# A nanobody against ferrous iron transport protein A

The starting design is a 126-residue nanobody modelled against ferrous iron transport protein A from Bacillota. Its CDR3 loop pairs backbone to backbone with a target strand, while CDR1 and CDR2 rest on a neighbouring hydrophobic patch. Every structure and outcome here is a computed prediction, untested by experiment.

Target sequence: MTLDKLGPGQAGVILELNTGGGMRRRLMDLGFSAGEHVECVLKSPPGDPRAYLVRGTVTALRGKDAAEITVRAEDGACNMCLAARCNSGAENKEG

Starting design: QVQLQESGGGLVAAGGSLRLSCAASGNIDNIVLTGWYRQAPGKERELVASIFSNGITLYADSVKGRFTISRDNAKNTVYLAMASLKPEDTAVYYCAALDIDYINPGANLHDQLNYWGQGTQVTVSS

Co-folded model of the target and the binder:
Amino acid sequence: MTLDKLGPGQAGVILELNTGGGMRRRLMDLGFSAGEHVECVLKSPPGDPRAYLVRGTVTALRGKDAAEITVRAEDGACNMCLAARCNSGAENKEG
Amino acid sequence: QVQLQESGGGLVAAGGSLRLSCAASGNIDNIVLTGWYRQAPGKERELVASIFSNGITLYADSVKGRFTISRDNAKNTVYLAMASLKPEDTAVYYCAALDIDYINPGANLHDQLNYWGQGTQVTVSS
Repeated sequence: MTLDKLGPGQAGVILELNTGGGMRRRLMDLGFSAGEHVECVLKSPPGDPRAYLVRGTVTALRGKDAAEITVRAEDGACNMCLAARCNSGAENKEG
Repeated sequence: QVQLQESGGGLVAAGGSLRLSCAASGNIDNIVLTGWYRQAPGKERELVASIFSNGITLYADSVKGRFTISRDNAKNTVYLAMASLKPEDTAVYYCAALDIDYINPGANLHDQLNYWGQGTQVTVSS
């Protein structure tokens, strides 16, 4: 699936950056790389912007740029329908 | 327009505790992120902690395990509980908030806060 399909509170693992040129370089500088955990923390109802947590940094992205990032969703114990938030504390942010 | 009102600062001995409050008023429907920043004399302002509208929290490494950010949605108030205070925590603490309409894509969100309080002094004596 692509990153733009993660809703707020949903997480995944980055598989591939299919963004071109300068955007790919910028994303890598902001911590986006294959194998990294990513969580959607904000998604605007009008479409843009979105915000994603990767390696402790929150990056705003347009939906078109998020759609160029392939992810594997990993939210077996926490999903939007059963728990709006998995935890209200800080313990699920960093290992 | 959003107004942010900080309270709870003061003088406290090292090892002590304080709780800062940030009450928000005005057109707050578009606020998606509220954070605490601090600035010590001669230093740059730095992020301390932030909380998103969905309850996700982030902390600076220097305060993890000592500070807790929380929100009371009924009162539109964000709190910063500070424990085990050190002299190095002495600073003016600012509440800041981000309106979703001010976000620039392709950049770090915490550099884009567009509403700021007046600040509250926290002084930790040794």

Residues are numbered sequentially along each chain, not by an antibody scheme. Each variant is made from, and compared with, the best design so far, called the template.

## CDR2 and the surrounding loops

The binder's Phe52, in CDR2, packs against target Val41 and Val58, while its Leu58 grazes target Leu53 and Val58. Is a variant combining Phe52 to Leu and Leu58 to Trp predicted to have less affinity than the template?

Yes, far less, and the template stays. The variant cannot be placed reliably on the target, so its contacts do not explain the loss, and neither edit can be blamed alone.

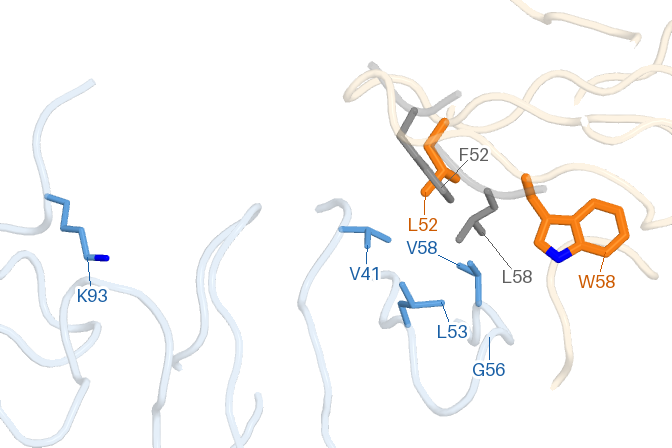
Phe52 to Leu and Leu58 to Trp near target Val41, Leu53 and Val58, with old side chains gray, new ones orange and target residues blue. Dashes in these pictures mark polar contacts in a single prediction; the text follows the consensus of the predictions, so the two can differ.

How does predicted binding compare after the single edit Phe52 to Ile, which removes the ring lying on target Val41 and Val58?

It is comparable, and the edit is not kept. Ile reaches both valines, and binder Leu109 gains contact with target Ala60. A branched hydrophobic side chain apparently serves as well as the ring.

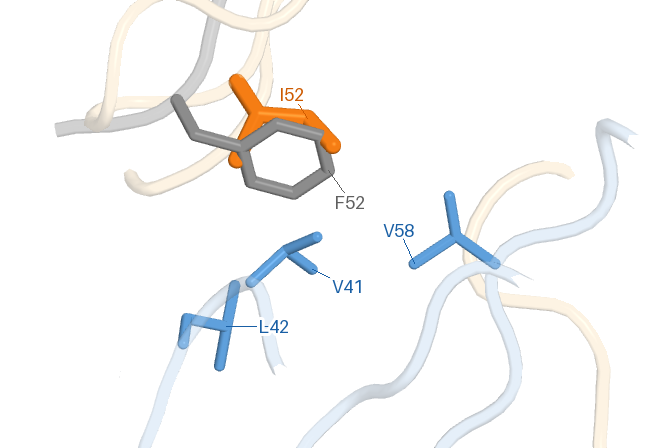
Phe52 to Ile beside target Val41, Leu42 and Val58.

Does pairing Phe52 to Leu with Leu58 to Asp, the two binder positions facing target Val41, Leu53 and Val58, disrupt the modelled association?

Yes, and both edits are dropped. No dependable pose emerges. A charge beside hydrophobic residues could be costly, but this variant cannot separate that from the change at 52.

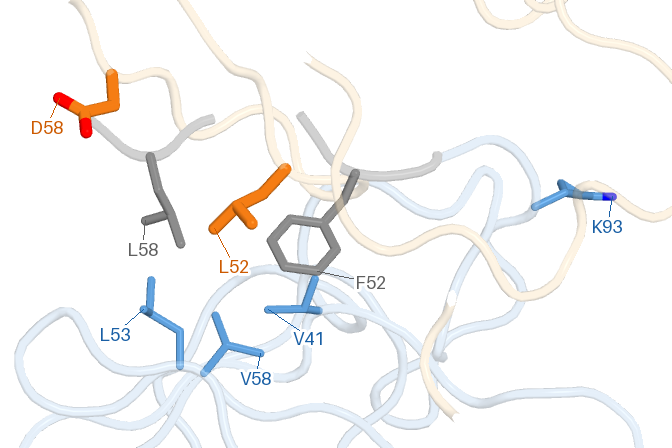
Phe52 to Leu and Leu58 to Asp near target Val41, Leu53 and Val58.

In CDR3, Asn104 only brushes target Ala60. Does Asn104 to Leu lower the predicted affinity?

No, it is about the same, and Asn stays. Leu makes equally little contact, so its hydrophobic surface probably goes unused.

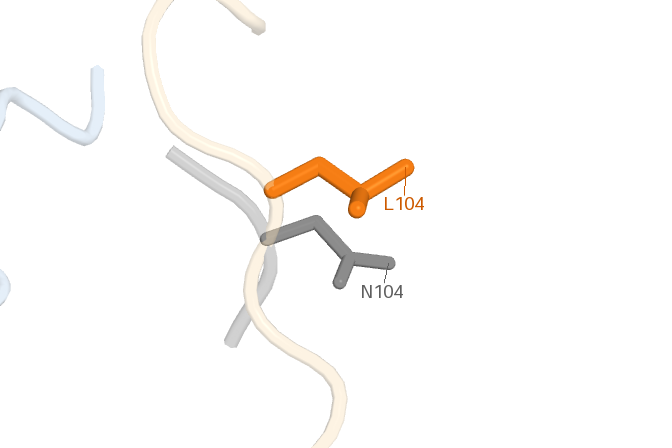
Asn104 to Leu, with no target residue near enough to draw.

How does the binder fare in the prediction after Phe52 to Trp, a larger ring at the site on target Val41 and Val58?

It binds worse, and Phe stays. The pose is too uncertain to supply contacts. Since Ile is tolerated, one possibility is that Trp is too bulky.

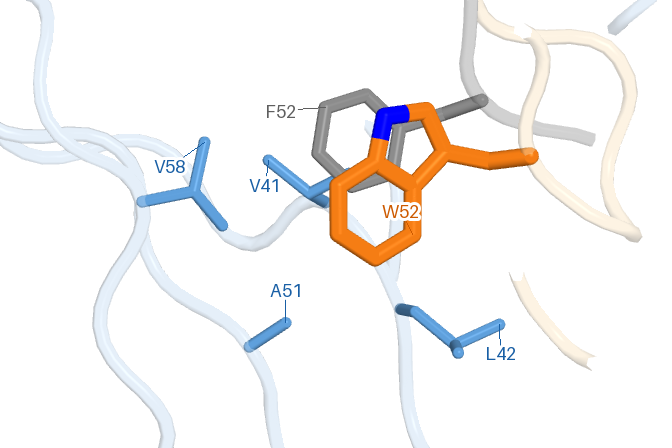
Phe52 to Trp near target Val41, Leu42, Ala51 and Val58.

Val32, in CDR1, rests on target Leu42. Does Val32 to Leu disturb the computed association?

No, it is essentially unaffected, and the edit is set aside. Leu holds the same contact, and binder Asn54 now also meets Leu42, without evident benefit.

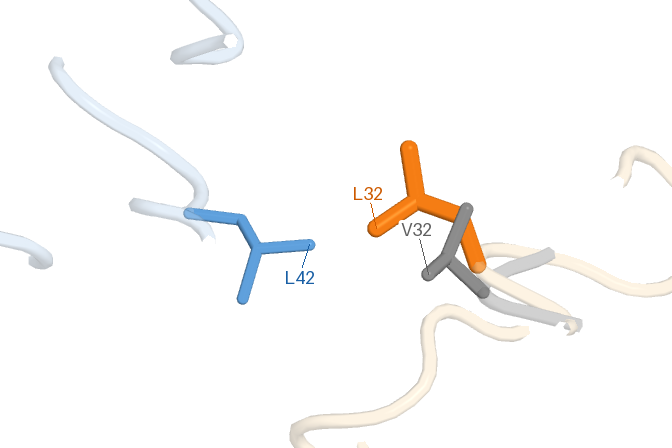
Val32 to Leu beside target Leu42, with the old binder laid onto the new pose.

Asn54, in CDR2, hydrogen bonds to the backbone of target Val41. Is Asn54 to Glu expected to cost affinity?

No, the predicted affinity rises, and this variant becomes the template. Glu gives up the hydrogen bond and packs against target Pro8 and Leu42. It forms no salt bridge, so the gain may come from its longer reach.

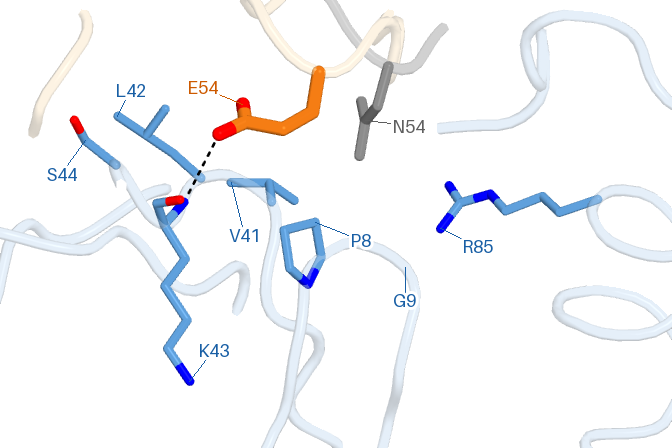
Asn54 to Glu among target Pro8, Gly9, Val41, Leu42 and Lys43.

The binder's Gly55 has no lasting contact with the target. How does modelled binding compare after Gly55 to Arg?

It is similar, so Gly remains. Arg finds no steady partner either, and a new contact between binder Leu58 and target Leu53 brings no clear advantage.

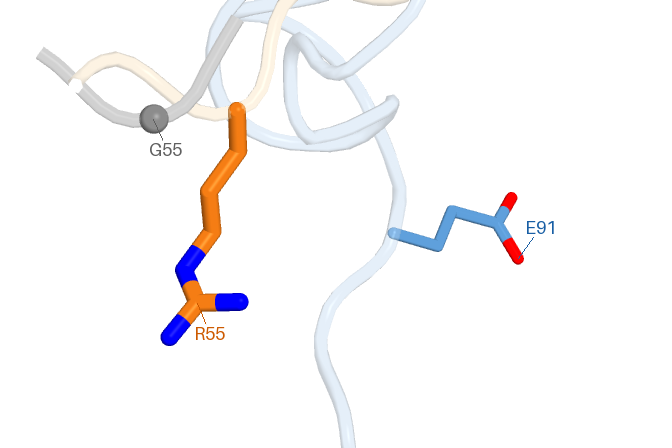
Gly55 to Arg, with target Glu91 nearby.

## CDR3, the target's helix and the interface margins

In CDR3, Pro105 packs on target Leu61 and Arg62, and Gly106 shares a backbone hydrogen bond with target Ala60. Do Pro105 to Glu and Gly106 to Met together disrupt the predicted association?

No, they promote it, and both enter the template. Glu105 lies against target Ala60, Leu61 and Arg62, forming a salt bridge with the arginine. Met106 keeps the bond to Ala60, adds a backbone hydrogen bond to Arg26 and packs on Met23, Arg26, Leu27 and Leu30 in a target helix. Its flexible, nonpolar side chain plausibly fills space that Gly leaves empty, though this variant cannot divide the credit.

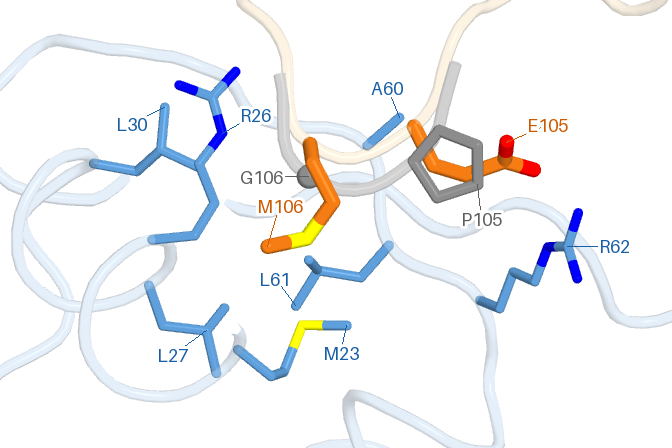
Pro105 to Glu and Gly106 to Met with target Met23, Arg26, Leu27, Leu30, Ala60, Leu61 and Arg62.

Ile51, in CDR2, does not steadily touch the target. Does Ile51 to Arg reduce the computed affinity?

No, it stays level, and the template is unchanged. Arg also remains out of contact, which probably explains the indifference.

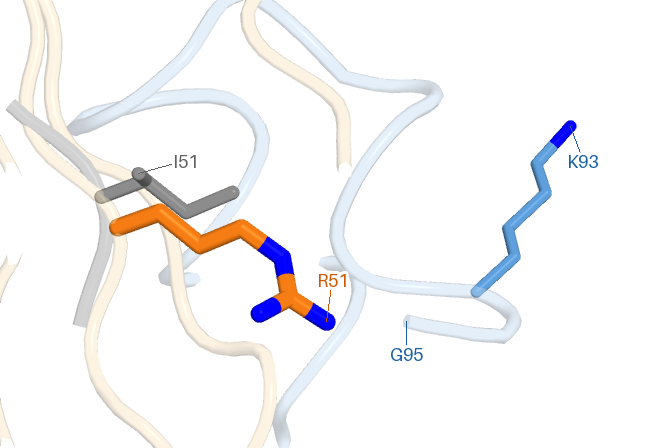
Ile51 to Arg near target Lys93 and Gly95.

The binder's Thr57, also in CDR2, likewise lacks a steady partner. How does predicted binding compare after Thr57 to Val?

It is much the same, and Thr is retained. Replacing a hydroxyl with a methyl group creates no lasting contact.

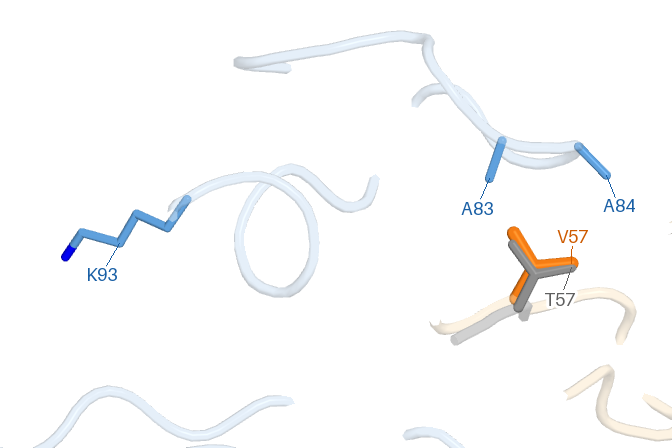
Binder Thr57 to Val near target Ala83, Ala84 and Lys93.

Ile100, in CDR3, sits against Ser44 and Pro49 in a target loop. Does Ile100 to Tyr disrupt the modelled association?

No, it strengthens it, and Tyr100 joins the template. The ring leaves Pro49 and covers Ser44, Pro45 and Pro46. Aromatic rings often stack well on prolines, a likely reason for the gain. Elsewhere, binder Phe52 picks up target Leu42 and Met106 picks up Leu61, while Glu54 loses Leu42 and Glu105 loses Ala60.

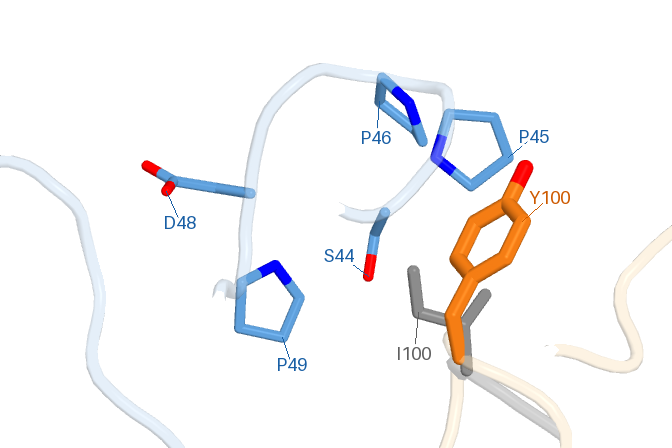
Ile100 to Tyr beside target Ser44, Pro45, Pro46 and Pro49.

Binder Glu105 packs against target Arg62 and forms a salt bridge with it. Does the reversion Glu105 to Pro leave less predicted affinity?

No, about as much remains, and Glu stays. Pro packs on target Leu61 and Arg62, while binder Met106 loses Leu61. The salt bridge seems dispensable, which points to Met106 as the main source of the earlier paired gain.

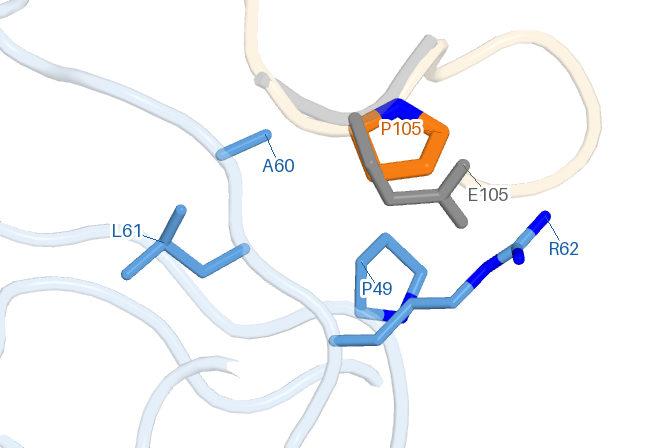
Glu105 to Pro with target Pro49, Ala60, Leu61 and Arg62.

## The hydrophobic patch and the strand pairing

Ser53, in CDR2, just reaches target Leu42. How does computed binding compare after Ser53 to Ile?

It is comparable, and the edit is not carried forward. Ile only skims target Leu42 and Pro45, probably burying too little surface to matter.

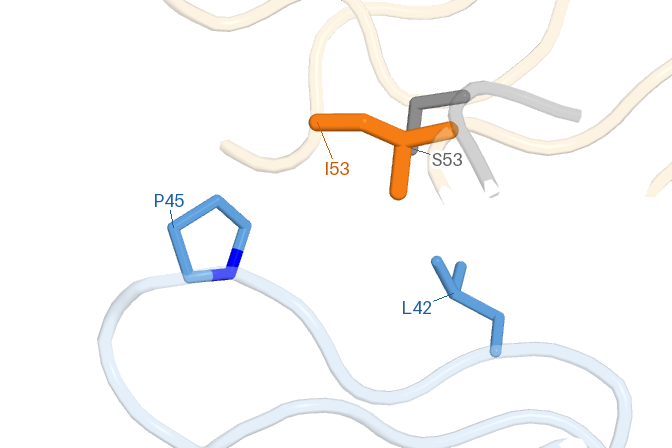
Ser53 to Ile near target Leu42 and Pro45.

Binder Phe52 now packs on target Val41, Leu42 and Val58. Does Phe52 to Leu alone disrupt the predicted association?

No, it is largely unaffected, and Phe stays. Leu keeps Val41 and Leu42 but loses Val58. This casts suspicion on the edits at binder position 58 in the two earlier pairs, although those were made on a different template.

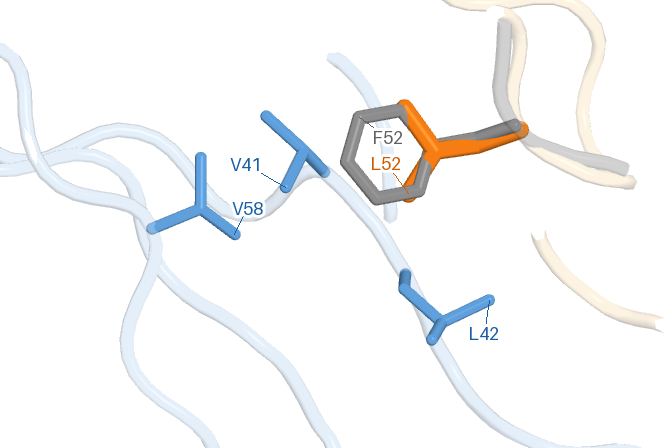
Phe52 to Leu beside target Val41, Leu42 and Val58.

Ile103, in CDR3, packs on target Pro49. Does Ile103 to Trp lower the expected affinity?

Yes, sharply, and the edit is rejected. Trp touches target Leu42, Pro49 and Ala60, and binder Glu54 regains Leu42. However, binder Ala107 loses its backbone hydrogen bond to Ala60, and Tyr100 loses target Ser44. The large ring may wedge CDR3 away from the strand, outweighing its added contacts.

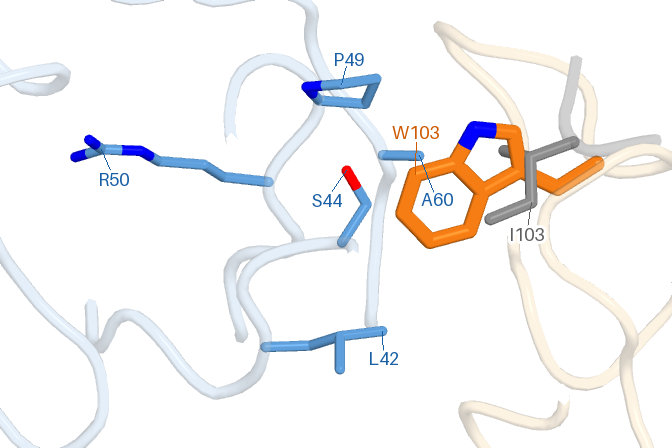
Ile103 to Trp among target Leu42, Ser44, Pro49 and Ala60.

Binder Val32 rests on target Leu42, and binder Ile56 on target Pro8, Gly9 and Val41. How does predicted binding compare after Val32 to Thr together with Ile56 to Asp?

It is far worse, and neither edit is kept. Thr still packs on Leu42, but Asp only grazes target Val41 and Leu82, and binder Met106 loses target Leu61. Trading hydrophobic packing for a charge at 56 is the likelier cause, though neither edit is tested alone.

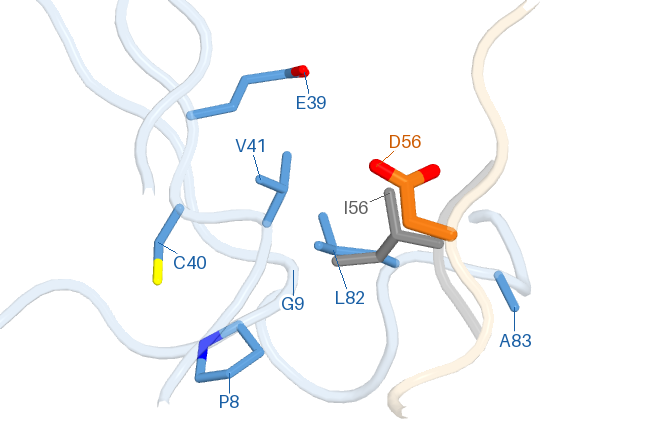
Ile56 to Asp near target Pro8, Gly9, Val41 and Leu82.

Leu109, in CDR3, packs on target Val58 and pairs with its backbone. Does Leu109 to Val disrupt the computed association?

No, it promotes it, and this variant becomes the template. Val keeps both interactions and also packs on target Ala60. Its compact, beta-branched side chain favors an extended backbone, which may suit the strand pairing.

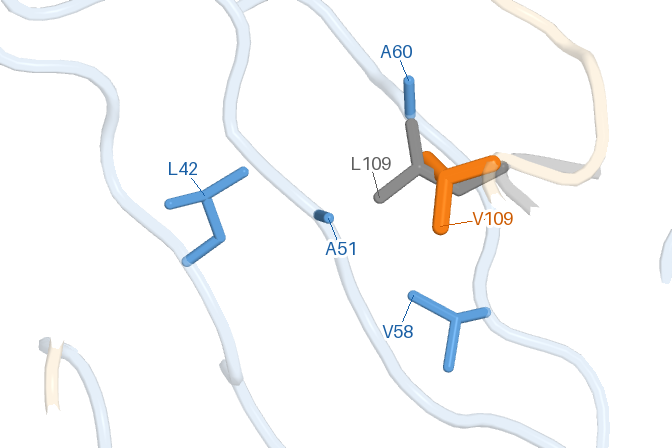
Leu109 to Val with target Leu42, Ala51, Val58 and Ala60.

Binder Glu105 forms its salt bridge with target Arg62 but also lies near the like charge of target Asp65. Does Glu105 to Leu reduce the predicted affinity?

No, it is about equal, and Glu remains. Leu packs on target Pro49, Ala60, Leu61 and Arg62. Extra packing and relief from repulsion may offset the lost salt bridge.

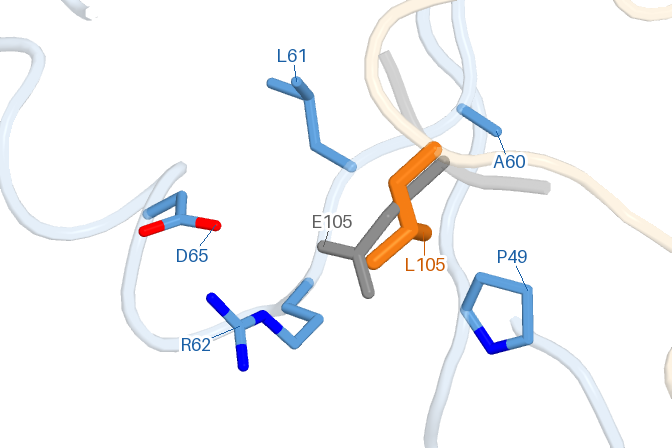
Glu105 to Leu with target Pro49, Ala60, Leu61, Arg62 and Asp65.

## What the target asks of a binder

The best design carries Asn54 to Glu, Ile100 to Tyr, Pro105 to Glu, Gly106 to Met and Leu109 to Val. It is predicted to bind far better than the starting design, with a confidently modelled interface.

Final design: QVQLQESGGGLVAAGGSLRLSCAASGNIDNIVLTGWYRQAPGKERELVASIFSEGITLYADSVKGRFTISRDNAKNTVYLAMASLKPEDTAVYYCAALDYDYINEMANVHDQLNYWGQGTQVTVSS

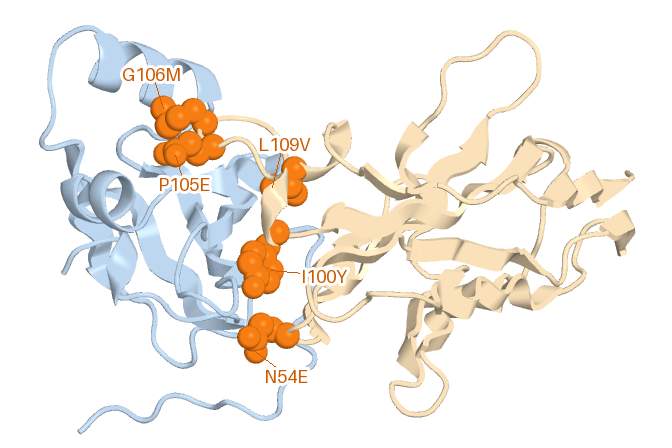
The final complex, with the target pale blue, the binder pale orange and side chains that differ from the start as orange spheres.

The predictions favor a CDR3 whose backbone pairs with target Val58 and Ala60 through binder positions 106, 107 and 109. Around that pairing, they favor a flexible hydrophobic Met at 106 against the helix, a compact Val at 109 and an aromatic Tyr at 100 over target Pro45 and Pro46. Position 105 accepts Glu, Pro or Leu.

On the patch around target Pro8, Val41 and Leu42, they favor Val or Leu at binder position 32, Phe, Ile or Leu at 52, Glu over Asn at 54, and probably a hydrophobic residue such as Ile at 56. The edits tried at the marginal binder positions 51, 53, 55, 57 and 104 make little difference.

The predictions argue against Trp at binder position 52 or 103, and against added bulk that costs a backbone hydrogen bond. Asp at 56 and Trp or Asp at 58 are also suspect, although each is seen only alongside another edit.